# Shaping an antibody against a bacterial heavy metal transporter

The target is a heavy metal transporter from Betaproteobacteria, possibly just one domain of it. The site spans a helix, its adjoining loops and a nearby strand.

Target sequence: MVTFEVKGMTCGHCAGLITKALKDLDSAAKVTIDIEQHLVSVVPIEATVEELQEAIVEAGYTQMPMV

The binder is an antibody Fv with these starting chains: VH: QVQLQETGGGLVQPGGSMKISCVTSGFTEDILFMSWVRQSPGKGLEWVAEILKVDISETTYYAPSVKGRFTVSRDDSQNMVYLQMNNLRAEDTGIYYCAQWDSDIAVSAYWGQGTTVTVSS VL: DIVLTQTPLTLPVSPGQRATISCRASQSVIRGRYELLNWYQQKPGQPPKLLVHAASNLVSGVPARFSGSGSGTDFTLTIHPVEPEDFATYYCQQDSSIPATFGGGTKLEIK

Structure prediction before any mutation:
Amino acid sequence: MVTFEVKGMTCGHCAGLITKALKDLDSAAKVTIDIEQHLVSVVPIEATVEELQEAIVEAGYTQMPMV
Amino acid sequence: QVQLQETGGGLVQPGGSMKISCVTSGFTEDILFMSWVRQSPGKGLEWVAEILKVDISETTYYAPSVKGRFTVSRDDSQNMVYLQMNNLRAEDTGIYYCAQWDSDIAVSAYWGQGTTVTVSS
Amino acid sequence: DIVLTQTPLTLPVSPGQRATISCRASQSVIRGRYELLNWYQQKPGQPPKLLVHAASNLVSGVPARFSGSGSGTDFTLTIHPVEPEDFATYYCQQDSSIPATFGGGTKLEIK
């Protein structure tokens, strides 16, 4: 499981766009969203961490990996 | 095409409780973003609560004016979202809409016809 | 909370003319690369209808006479030409931070 802090994810709209980008990259991946903490957690099936980071950036958001 | 229908509104005394429901034809198991929005005469529209489901995770958010009094829940087997309203106040009076976001644009694009909640002594 | 201030409160216009409705946000509604400001139309006895999302994106099926513009904190909805079916109340709404909030509404009235 990889967790990203996405400070620009402050609403349902943001969470939706980020989720779509991650699912388009890795359709079987499991995504967990916490808008109040600005956290996105992903259990990837095929994608690498770098590909997940790129998907978030391509959706228009800045991200920071978490431990 | 998503269609929504609210039910369960009515008259309730201050301090009372009420549960209202929203059934949707657009319910999916993977992603559900739904909001409760109310409208009172003369006050316009007010966002009340939101449920965000992604895969198995589910998170709820509340407006400060209702936090601690209102609870959103859902029942996937019935395609239902609920709003439990406790300790109701006169200012909670209004038309309550459920609204579902469009997954392509991530905005509340589908709205029910509303159910009226009247809190009056 | 982000406060949205709509002006004018009431906008009398004649059919065929241009209507311009303003919405000012107390804080920026930019998140990521998006202006998270939406416009809804509401007629009596009906739920709100989404017209514009992300400041300037017209929803499919909404007539091209509607347009949204603006950035950061200052946004406009323009209707040109105004048609008889456009007389309604218009709300801006931000969903850039929780809680989502609405403007107070602008009633478009026949002059």
């Amino acid at each position: 499981m990889v967790t990203f802090e996405v400070k620009g994810m402050t609403c349902g709209h943001c969470a939706g766009l980020i989720t779509k980008a991650l699912k388009d990259l890795d359709s079987a991946a499991k995504v967990t969203i916490d808008i109040e903490q600005h956290l996105v957690s992903v259990v990837p099936i095929e994608a690498t961490v770098e590909e997940l980071q790129e998907a978030i950036v391509e959706a228009g958001y800045t991200q920071m990996p978490m431990v | 095409q998503v269609q929504l229908q609210e039910t369960g509104g009515g008259l309730v005394q201050p301090g009372g409780s009420m549960k209202i429901s929203c059934v949707t034809s657009g319910f999916t198991e993977d992603i559900l973003f739904m909001s409760w929005v109310r409208q009172s005469p003369g006050k316009g529209l007010e966002w009340v609560a939101e449920i965000l489901k992604v895969d198995i995770s589910e998170t709820t958010y509340y407006a400060p004016s209702v936090k601690g009094r209102f609870t959103v829940s859902r029942d996937d087997s019935q395609n239902m979202v609920y709003l439990q309203m406790n300790n109701l106040r006169a200012e909670d009076t209004g038309i309550y809409y459920c609204a579902q976001w469009d997954s392509d644009i991530a905005v509340s694009a589908y709205w029910g016809q509303g159910t009226t909640v009247t809190v009056s002594s | 909370d982000i406060v949205l201030t709509q002006t004018p409160l009431t906008l009398p216009v004649s059919p065929g003319q241009r209507a311009t409705i303003s919405c000012r946000a107390s804080q920026s509604v930019i998140r990521g690369r998006y202006e998270l400001l939406n416009w809804y139309q509401q007629k009596p006895g009906q739920p709100p209808k989404l017209l514009v999302h992300a400041a300037s994106n017209l929803v499919s099926g909404v007539p091209a006479r509607f347009s949204g513009s603006g950035s950061g904190t200052d946004f406009t909805l323009t209707i040109h030409p105004v048609e008889p079916e456009d007389f309604a109340t218009y709300y801006c709404q931000q969903d850039s931070s929780i809680p989502a909030t609405f403007g107070g509404g602008t009633k478009l009235e026949i002059k």

Every structure here is computed, and every verdict on binding is a prediction, not a measurement. H: and L: mark the heavy and light chains, and unprefixed residues belong to the target. Numbering is sequential along each chain. Each step modifies the template, the best design so far, and is compared with it.

## Step 1. H:A106F and L:L36F

H:Ala106 in CDR-H3 and L:Leu36 in CDR-L1 both touch His13, the alanine also through a backbone hydrogen bond. With two phenylalanines, predicted binding rises sharply, and this becomes the template.

H:Phe106 gives up that bond but covers His13, Gly16, Leu17 and Lys20, while L:Phe36 reaches Cys11, His13, Cys14 and Leu17. The rings probably bury more of the helix, though their contributions cannot be separated.

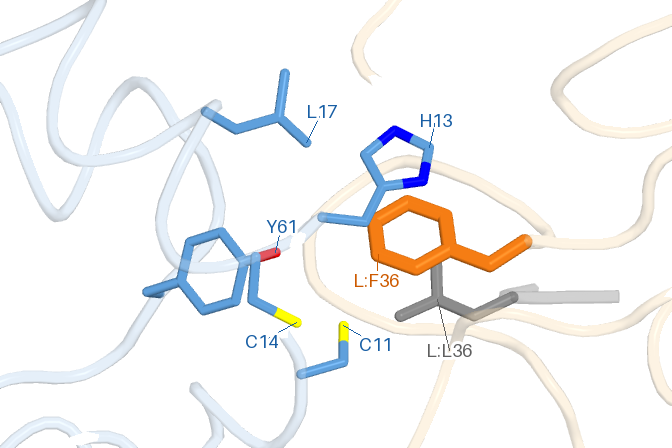
L:L36F near Cys11, His13, Cys14 and Leu17, with the old side chain gray, the new one orange and target residues blue. These views use one predicted model apiece and draw its polar contacts as dashes; the text goes by what most predictions agree on, which may be fewer bonds.

## Step 2. H:F106I and L:S97G

H:Phe106 spans His13 to Lys20, while L:Ser97 in CDR-L3 grazes Thr10 and Cys11. The variant ends up binding worse in the model.

Isoleucine keeps only Leu17 and Lys20, glycine remains marginal, and two hydrogen bonds vanish elsewhere. A branched side chain may cover this helix less well than a flat ring.

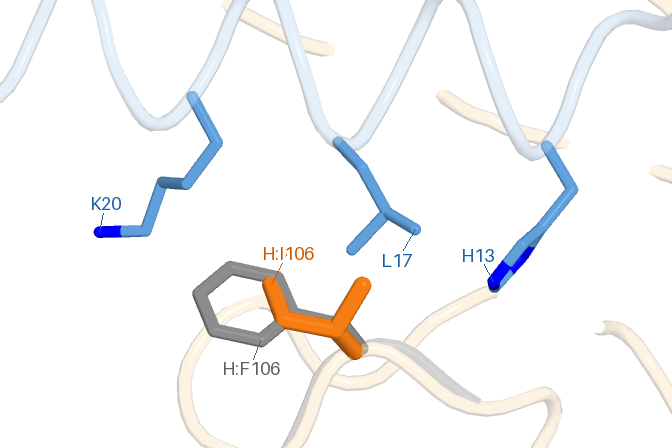
H:F106I near His13, Leu17 and Lys20, with the old binder overlaid on the new pose.

## Step 3. L:R33K and L:D95S

L:Arg33 in CDR-L1 hydrogen-bonds to the Glu58 backbone and lies against Ala59 and Gly60. L:Asp95 in CDR-L3 hydrogen-bonds to His13. With both replaced, the target is expected to find a looser partner.

Those bonds survive, and lysine even adds a salt bridge to Glu58. H:Phe106 leaves Gly16 and L:Phe36 leaves Cys11, but the contacts offer no clear explanation.

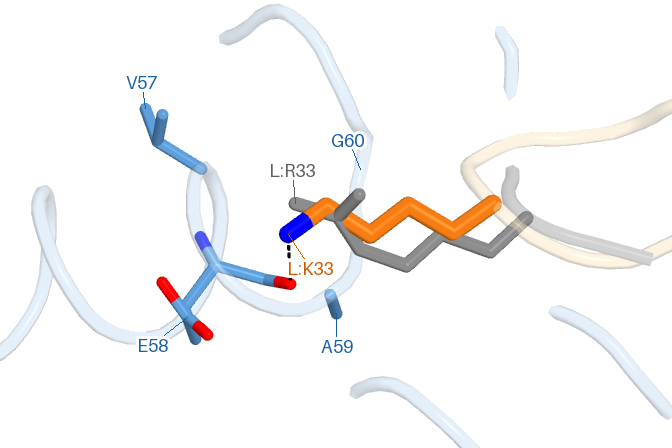
L:R33K beside Glu58, Ala59 and Gly60.

## Step 4. H:L52V, H:D55W and H:F106Y

In CDR-H2, H:Leu52 rests on Ile33, and H:Asp55 pairs with Lys23, touches Lys30 and hydrogen-bonds to the Val31 backbone. H:Phe106 covers the helix. In silico, the three replacements look like a major downgrade.

Tyrosine preserves the helix contacts, but valine loses its hold and tryptophan keeps only Lys30. Losing a well-placed charge and nonpolar packing in CDR-H2 is the likely cost.

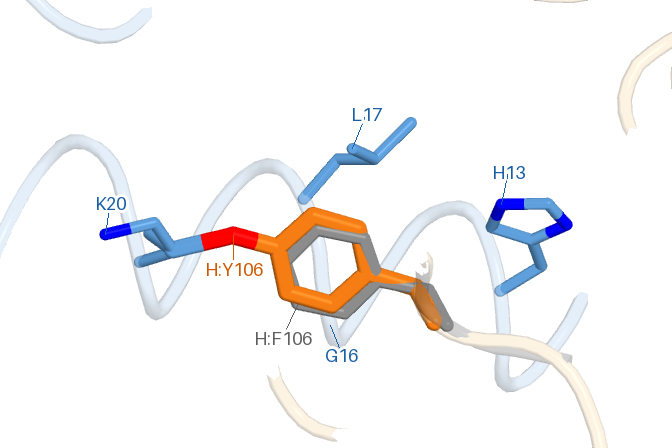
H:F106Y against His13, Gly16, Leu17 and Lys20.

## Step 5. H:S57G, L:S96A and L:I98A

H:Ser57 skims the target strand. L:Ser96 and L:Ile98 bond to Thr10 through their backbones, and the isoleucine also touches Cys11 and Ile35. Once all three are trimmed, predicted binding drops steeply.

Both Thr10 bonds persist, but L:Ala98 no longer reaches Ile35, H:Gly57 has no stable contact, and H:Phe106 slips off His13 and Gly16. Backbone bonds apparently cannot make up for lost packing.

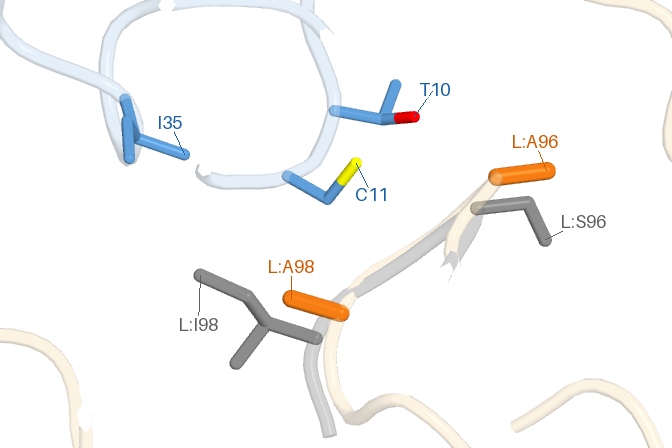
L:I98A and L:S96A near Thr10, Cys11 and Ile35.

## Step 6. H:I105M and H:F106W

H:Ile105 only brushes His13, next to the broad footprint of H:Phe106. This pair leaves the antibody binding far worse in the model.

Methionine finds no lasting contact, tryptophan holds only Leu17, and L:Phe36 loses Cys11 and Leu17. The larger ring may be too bulky to sit here.

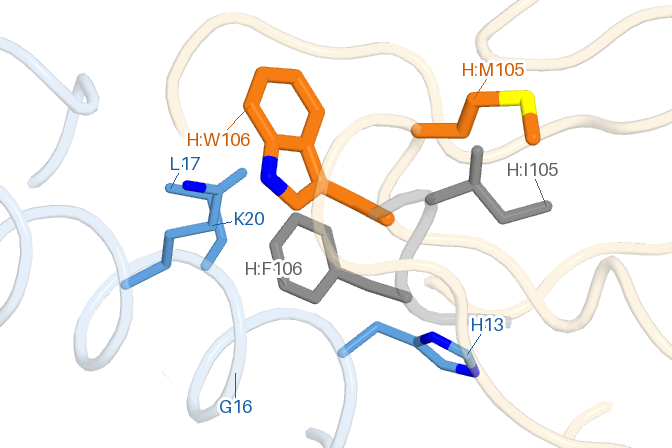
H:F106W and H:I105M near His13, Gly16, Leu17 and Lys20.

## Step 7. H:I31V and H:F106Y

H:Ile31 in CDR-H1 leans on Thr19, along the helix that H:Phe106 covers. Engineering in valine and tyrosine gives a looser predicted partner.

Valine hardly reaches Thr19. Tyrosine bonds to His13 through its backbone but packs against only Leu17 and Lys20. It kept more in step 4, so the hydroxyl alone is an uncertain explanation.

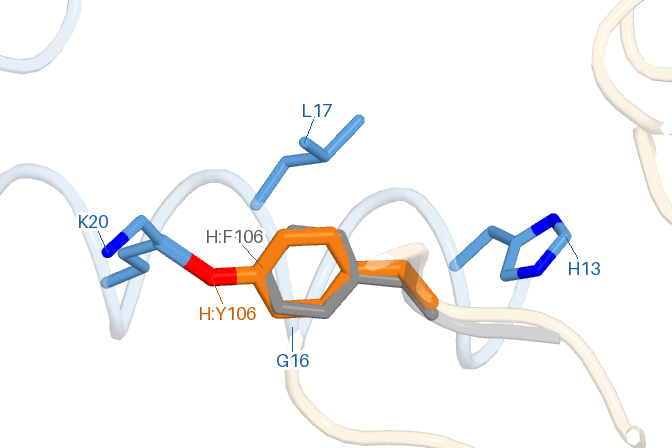
H:F106Y near His13, Gly16, Leu17 and Lys20.

## Step 8. L:G32K, L:Y34F and L:S97R

L:Gly32 lies loosely beside Ala59 to Tyr61, L:Tyr34 rests on Leu17, and L:Ser97 grazes Thr10 and Cys11. Computation marks these replacements as a large setback.

Lysine reaches Gly60 and arginine stays peripheral, but positions L:34 and L:36 both lose Leu17, and L:Arg33 loses its Glu58 bond. CDR-L1 seems to shift, perhaps because it needs the flexibility of glycine.

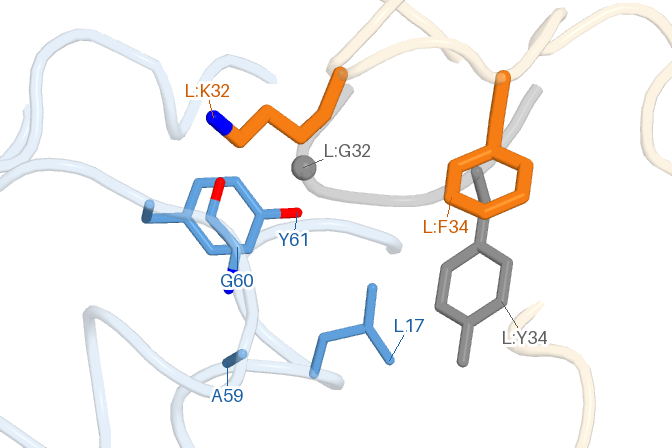
L:G32K and L:Y34F near Leu17, Ala59, Gly60 and Tyr61.

## Step 9. H:I31V and H:L52T

H:Ile31 touches Thr19, and H:Leu52 touches Ile33. With both shortened, modelled binding falls.

Valine retains Thr19 this time, whereas threonine has no persistent contact, like the valine at H:52 in step 4. That position probably needs the reach of leucine.

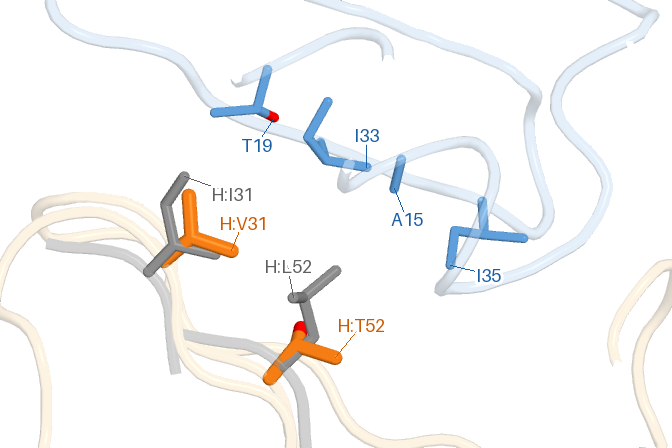
H:I31V and H:L52T near Ala15, Thr19, Ile33 and Ile35.

## Step 10. L:R33L and L:I98Y

L:Arg33 bonds to the Glu58 backbone and touches Ala59 and Gly60. L:Ile98 contacts Thr10, Cys11 and Ile35. The variant ends up binding better by prediction and becomes the template.

Leucine keeps Ala59 and Gly60 without the polar bond. Tyrosine keeps Cys11 and Ile35 and trades the Thr10 bond for one to the Gly12 backbone. A ring that both packs and hydrogen-bonds plausibly suits this spot, although either replacement could supply the gain.

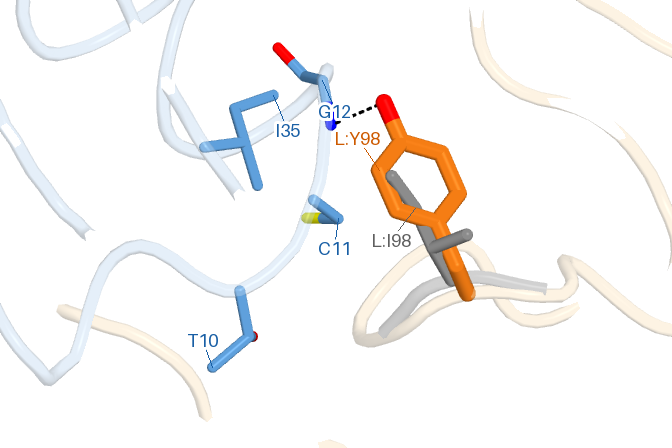
L:I98Y among Thr10, Cys11, Gly12 and Ile35.

## Step 11. H:F33I, H:W101A and H:S103P

H:Phe33 in CDR-H1 touches Gly16. In CDR-H3, H:Trp101 contacts Gly12 and His13, and H:Ser103 brushes Lys20. With all three replaced, the target is expected to find a tighter partner, and the template is updated.

Isoleucine touches Gly12, while alanine and proline make no stable contact. H:Ile31 gains Gly16 and Thr19, and H:Asp30 gains Lys23. Removing bulk may let CDR-H1 settle closer to the glycine-bearing face of the helix.

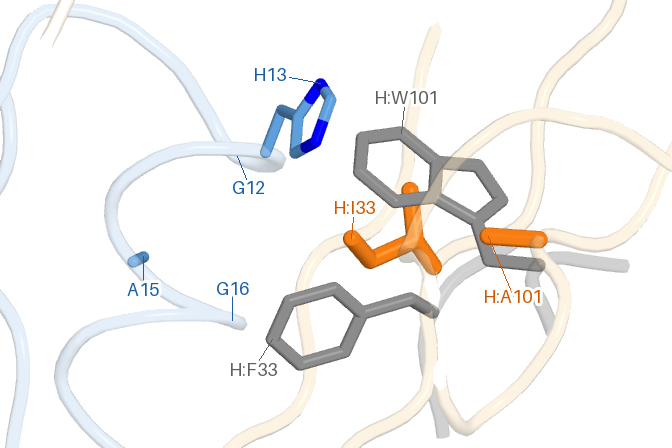
H:F33I and H:W101A near Gly12, His13, Ala15 and Gly16.

## Step 12. H:D104E and L:S96A

H:Asp104 in CDR-H3 has no lasting contact, and L:Ser96 bonds to Thr10 through its backbone. In silico, the pair makes little difference, so the template stays.

Glutamate forms a salt bridge with Lys20, perhaps too exposed to water to add much. Alanine keeps the Thr10 bond, which needs no particular side chain.

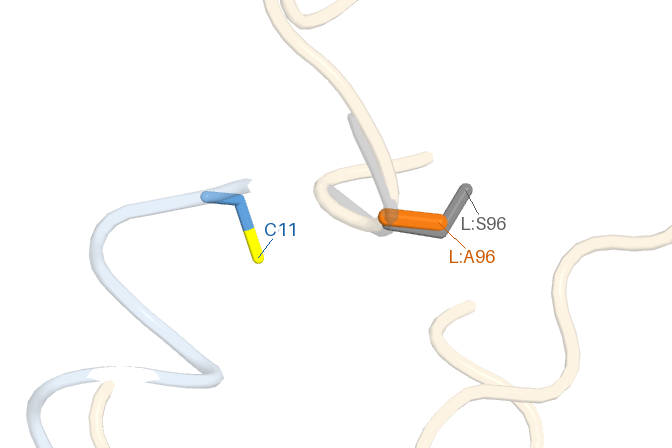
L:S96A beside Cys11.

## Step 13. L:G32D and L:Y34R

L:Gly32 skirts Ala59 to Tyr61, and L:Tyr34 lies on Leu17. When both become charged, predicted binding declines.

Aspartate touches Tyr61 and bonds to the Thr62 backbone. Arginine keeps Leu17 and bonds to the Ala59 backbone. However, L:Arg31 loses Cys14 and L:Leu33 loses Ala59. As in step 8, changing these two positions appears to unsettle their neighbors.

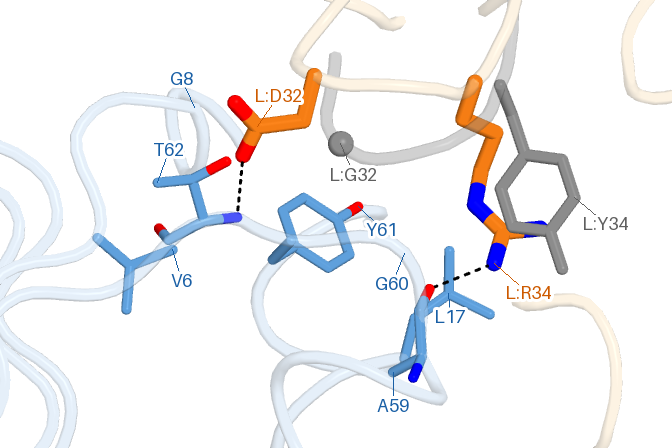
L:G32D and L:Y34R near Leu17, Ala59, Tyr61 and Thr62, with the old binder overlaid on the new pose.

## Step 14. H:F106R and L:L33Y

H:Phe106 covers His13, Gly16, Leu17 and Lys20, while L:Leu33 covers Ala59 and Gly60. The altered antibody binds worse in the model.

Both new side chains keep these partners, so their contacts do not explain the decline. A positive charge beside Leu17 and Lys20 may be unfavorable.

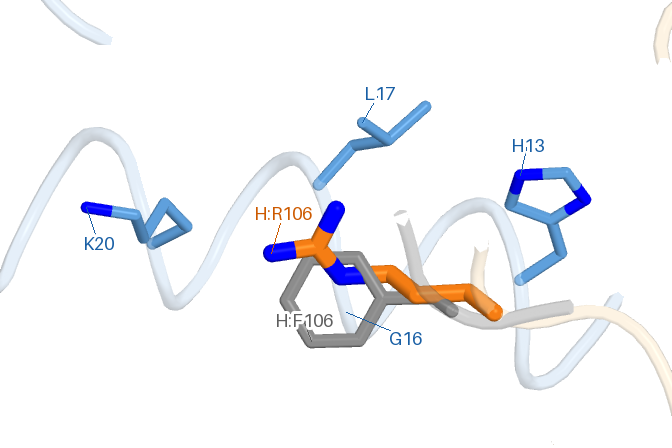
H:F106R against His13, Gly16, Leu17 and Lys20.

## Step 15. L:F36L and L:S97G

L:Phe36 touches Cys11, His13, Cys14 and Leu17, and L:Ser97 remains at the margin. With leucine and glycine, the target is predicted to find an essentially unchanged partner. The template is kept.

Leucine touches only His13, and glycine adds no packing. The ring at L:36 thus seems dispensable here, which hints that H:Phe106 mattered more in step 1.

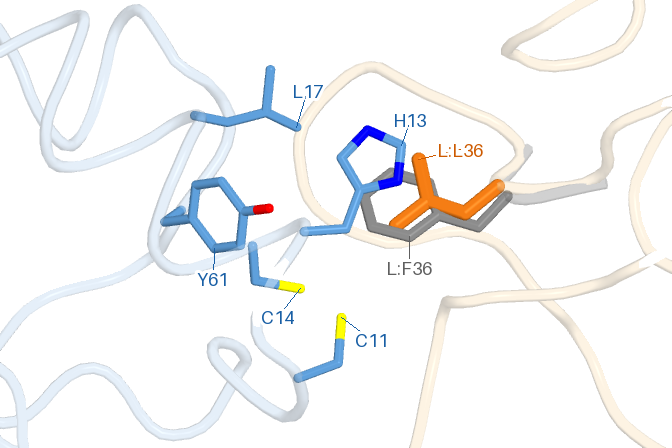
L:F36L near Cys11, His13, Cys14 and Leu17.

## Step 16. H:I31P and L:L33G

H:Ile31 now spans Gly16, Thr19 and Lys20, and L:Leu33 rests on Ala59 and Gly60. Computationally, the pair looks like a downgrade.

Proline loses the helix, glycine scarcely meets Gly60, and H:Asp30 and H:Leu52 also shed contacts. Reduced nonpolar packing by both chains is the likely cause.

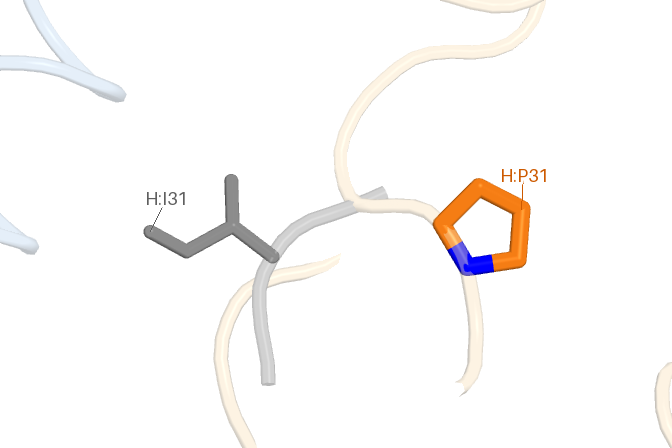
H:I31P, with the old binder overlaid on the new pose and no target residue near enough to draw.

## Step 17. H:F106A and L:L33R

H:Phe106 covers the helix, and L:Leu33 touches Ala59 and Gly60. Restoring both starting residues lowers predicted binding.

Alanine keeps His13, Gly16 and Leu17 but misses Lys20. Arginine exchanges its packing for a salt bridge and hydrogen bond with Glu58. As in step 3, pairing with Glu58 brings no evident reward.

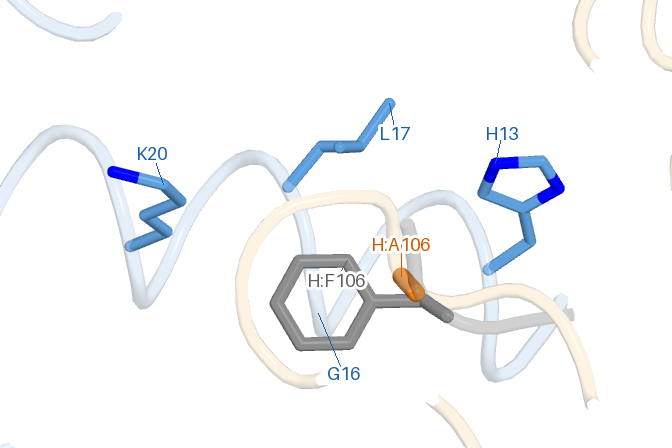
H:F106A near His13, Gly16, Leu17 and Lys20.

## What the target wants

The best design comes from step 11, with a confidently modelled interface and far better predicted binding than the start. It carries H:F33I, H:W101A, H:S103P, H:A106F, L:R33L, L:L36F and L:I98Y.

Final sequences: VH: QVQLQETGGGLVQPGGSMKISCVTSGFTEDILIMSWVRQSPGKGLEWVAEILKVDISETTYYAPSVKGRFTVSRDDSQNMVYLQMNNLRAEDTGIYYCAQADPDIFVSAYWGQGTTVTVSS VL: DIVLTQTPLTLPVSPGQRATISCRASQSVIRGLYEFLNWYQQKPGQPPKLLVHAASNLVSGVPARFSGSGSGTDFTLTIHPVEPEDFATYYCQQDSSYPATFGGGTKLEIK

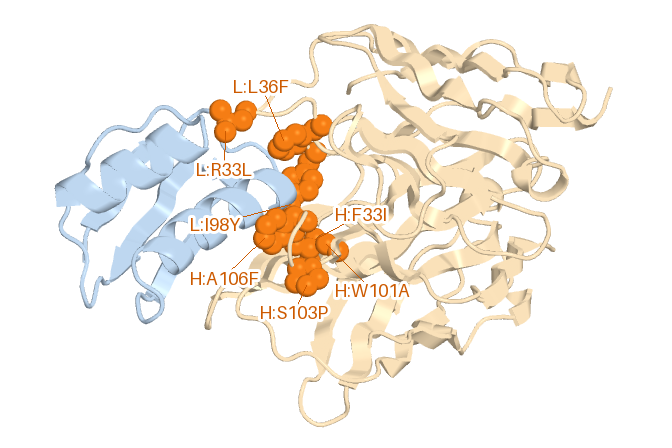
The final complex, with the target pale blue, the binder pale orange and side chains that differ from the start as orange spheres.

Because replacements came in groups, preferences at single positions remain inferences. The predictions favor close nonpolar coverage of the helix from Gly12 to Lys20, with phenylalanine at H:106, isoleucine at H:31 and leucine at H:52. They also favor less bulk at H:33 and H:101, tyrosine at L:98 against Cys11 and Ile35, and leucine at L:33 over Ala59 and Gly60. Polar contacts worth keeping include those of H:Asp55 with Lys23 and Val31, and L:Asp95 with His13. Positions L:36, L:96 and L:97 appear more tolerant of smaller side chains.

The models argue against shortening H:Ile31 or H:Leu52, exchanging H:Phe106, and altering L:Gly32 and L:Tyr34 together. Added salt bridges to Lys20 or Glu58 show no predicted benefit and are no reason to give up packing.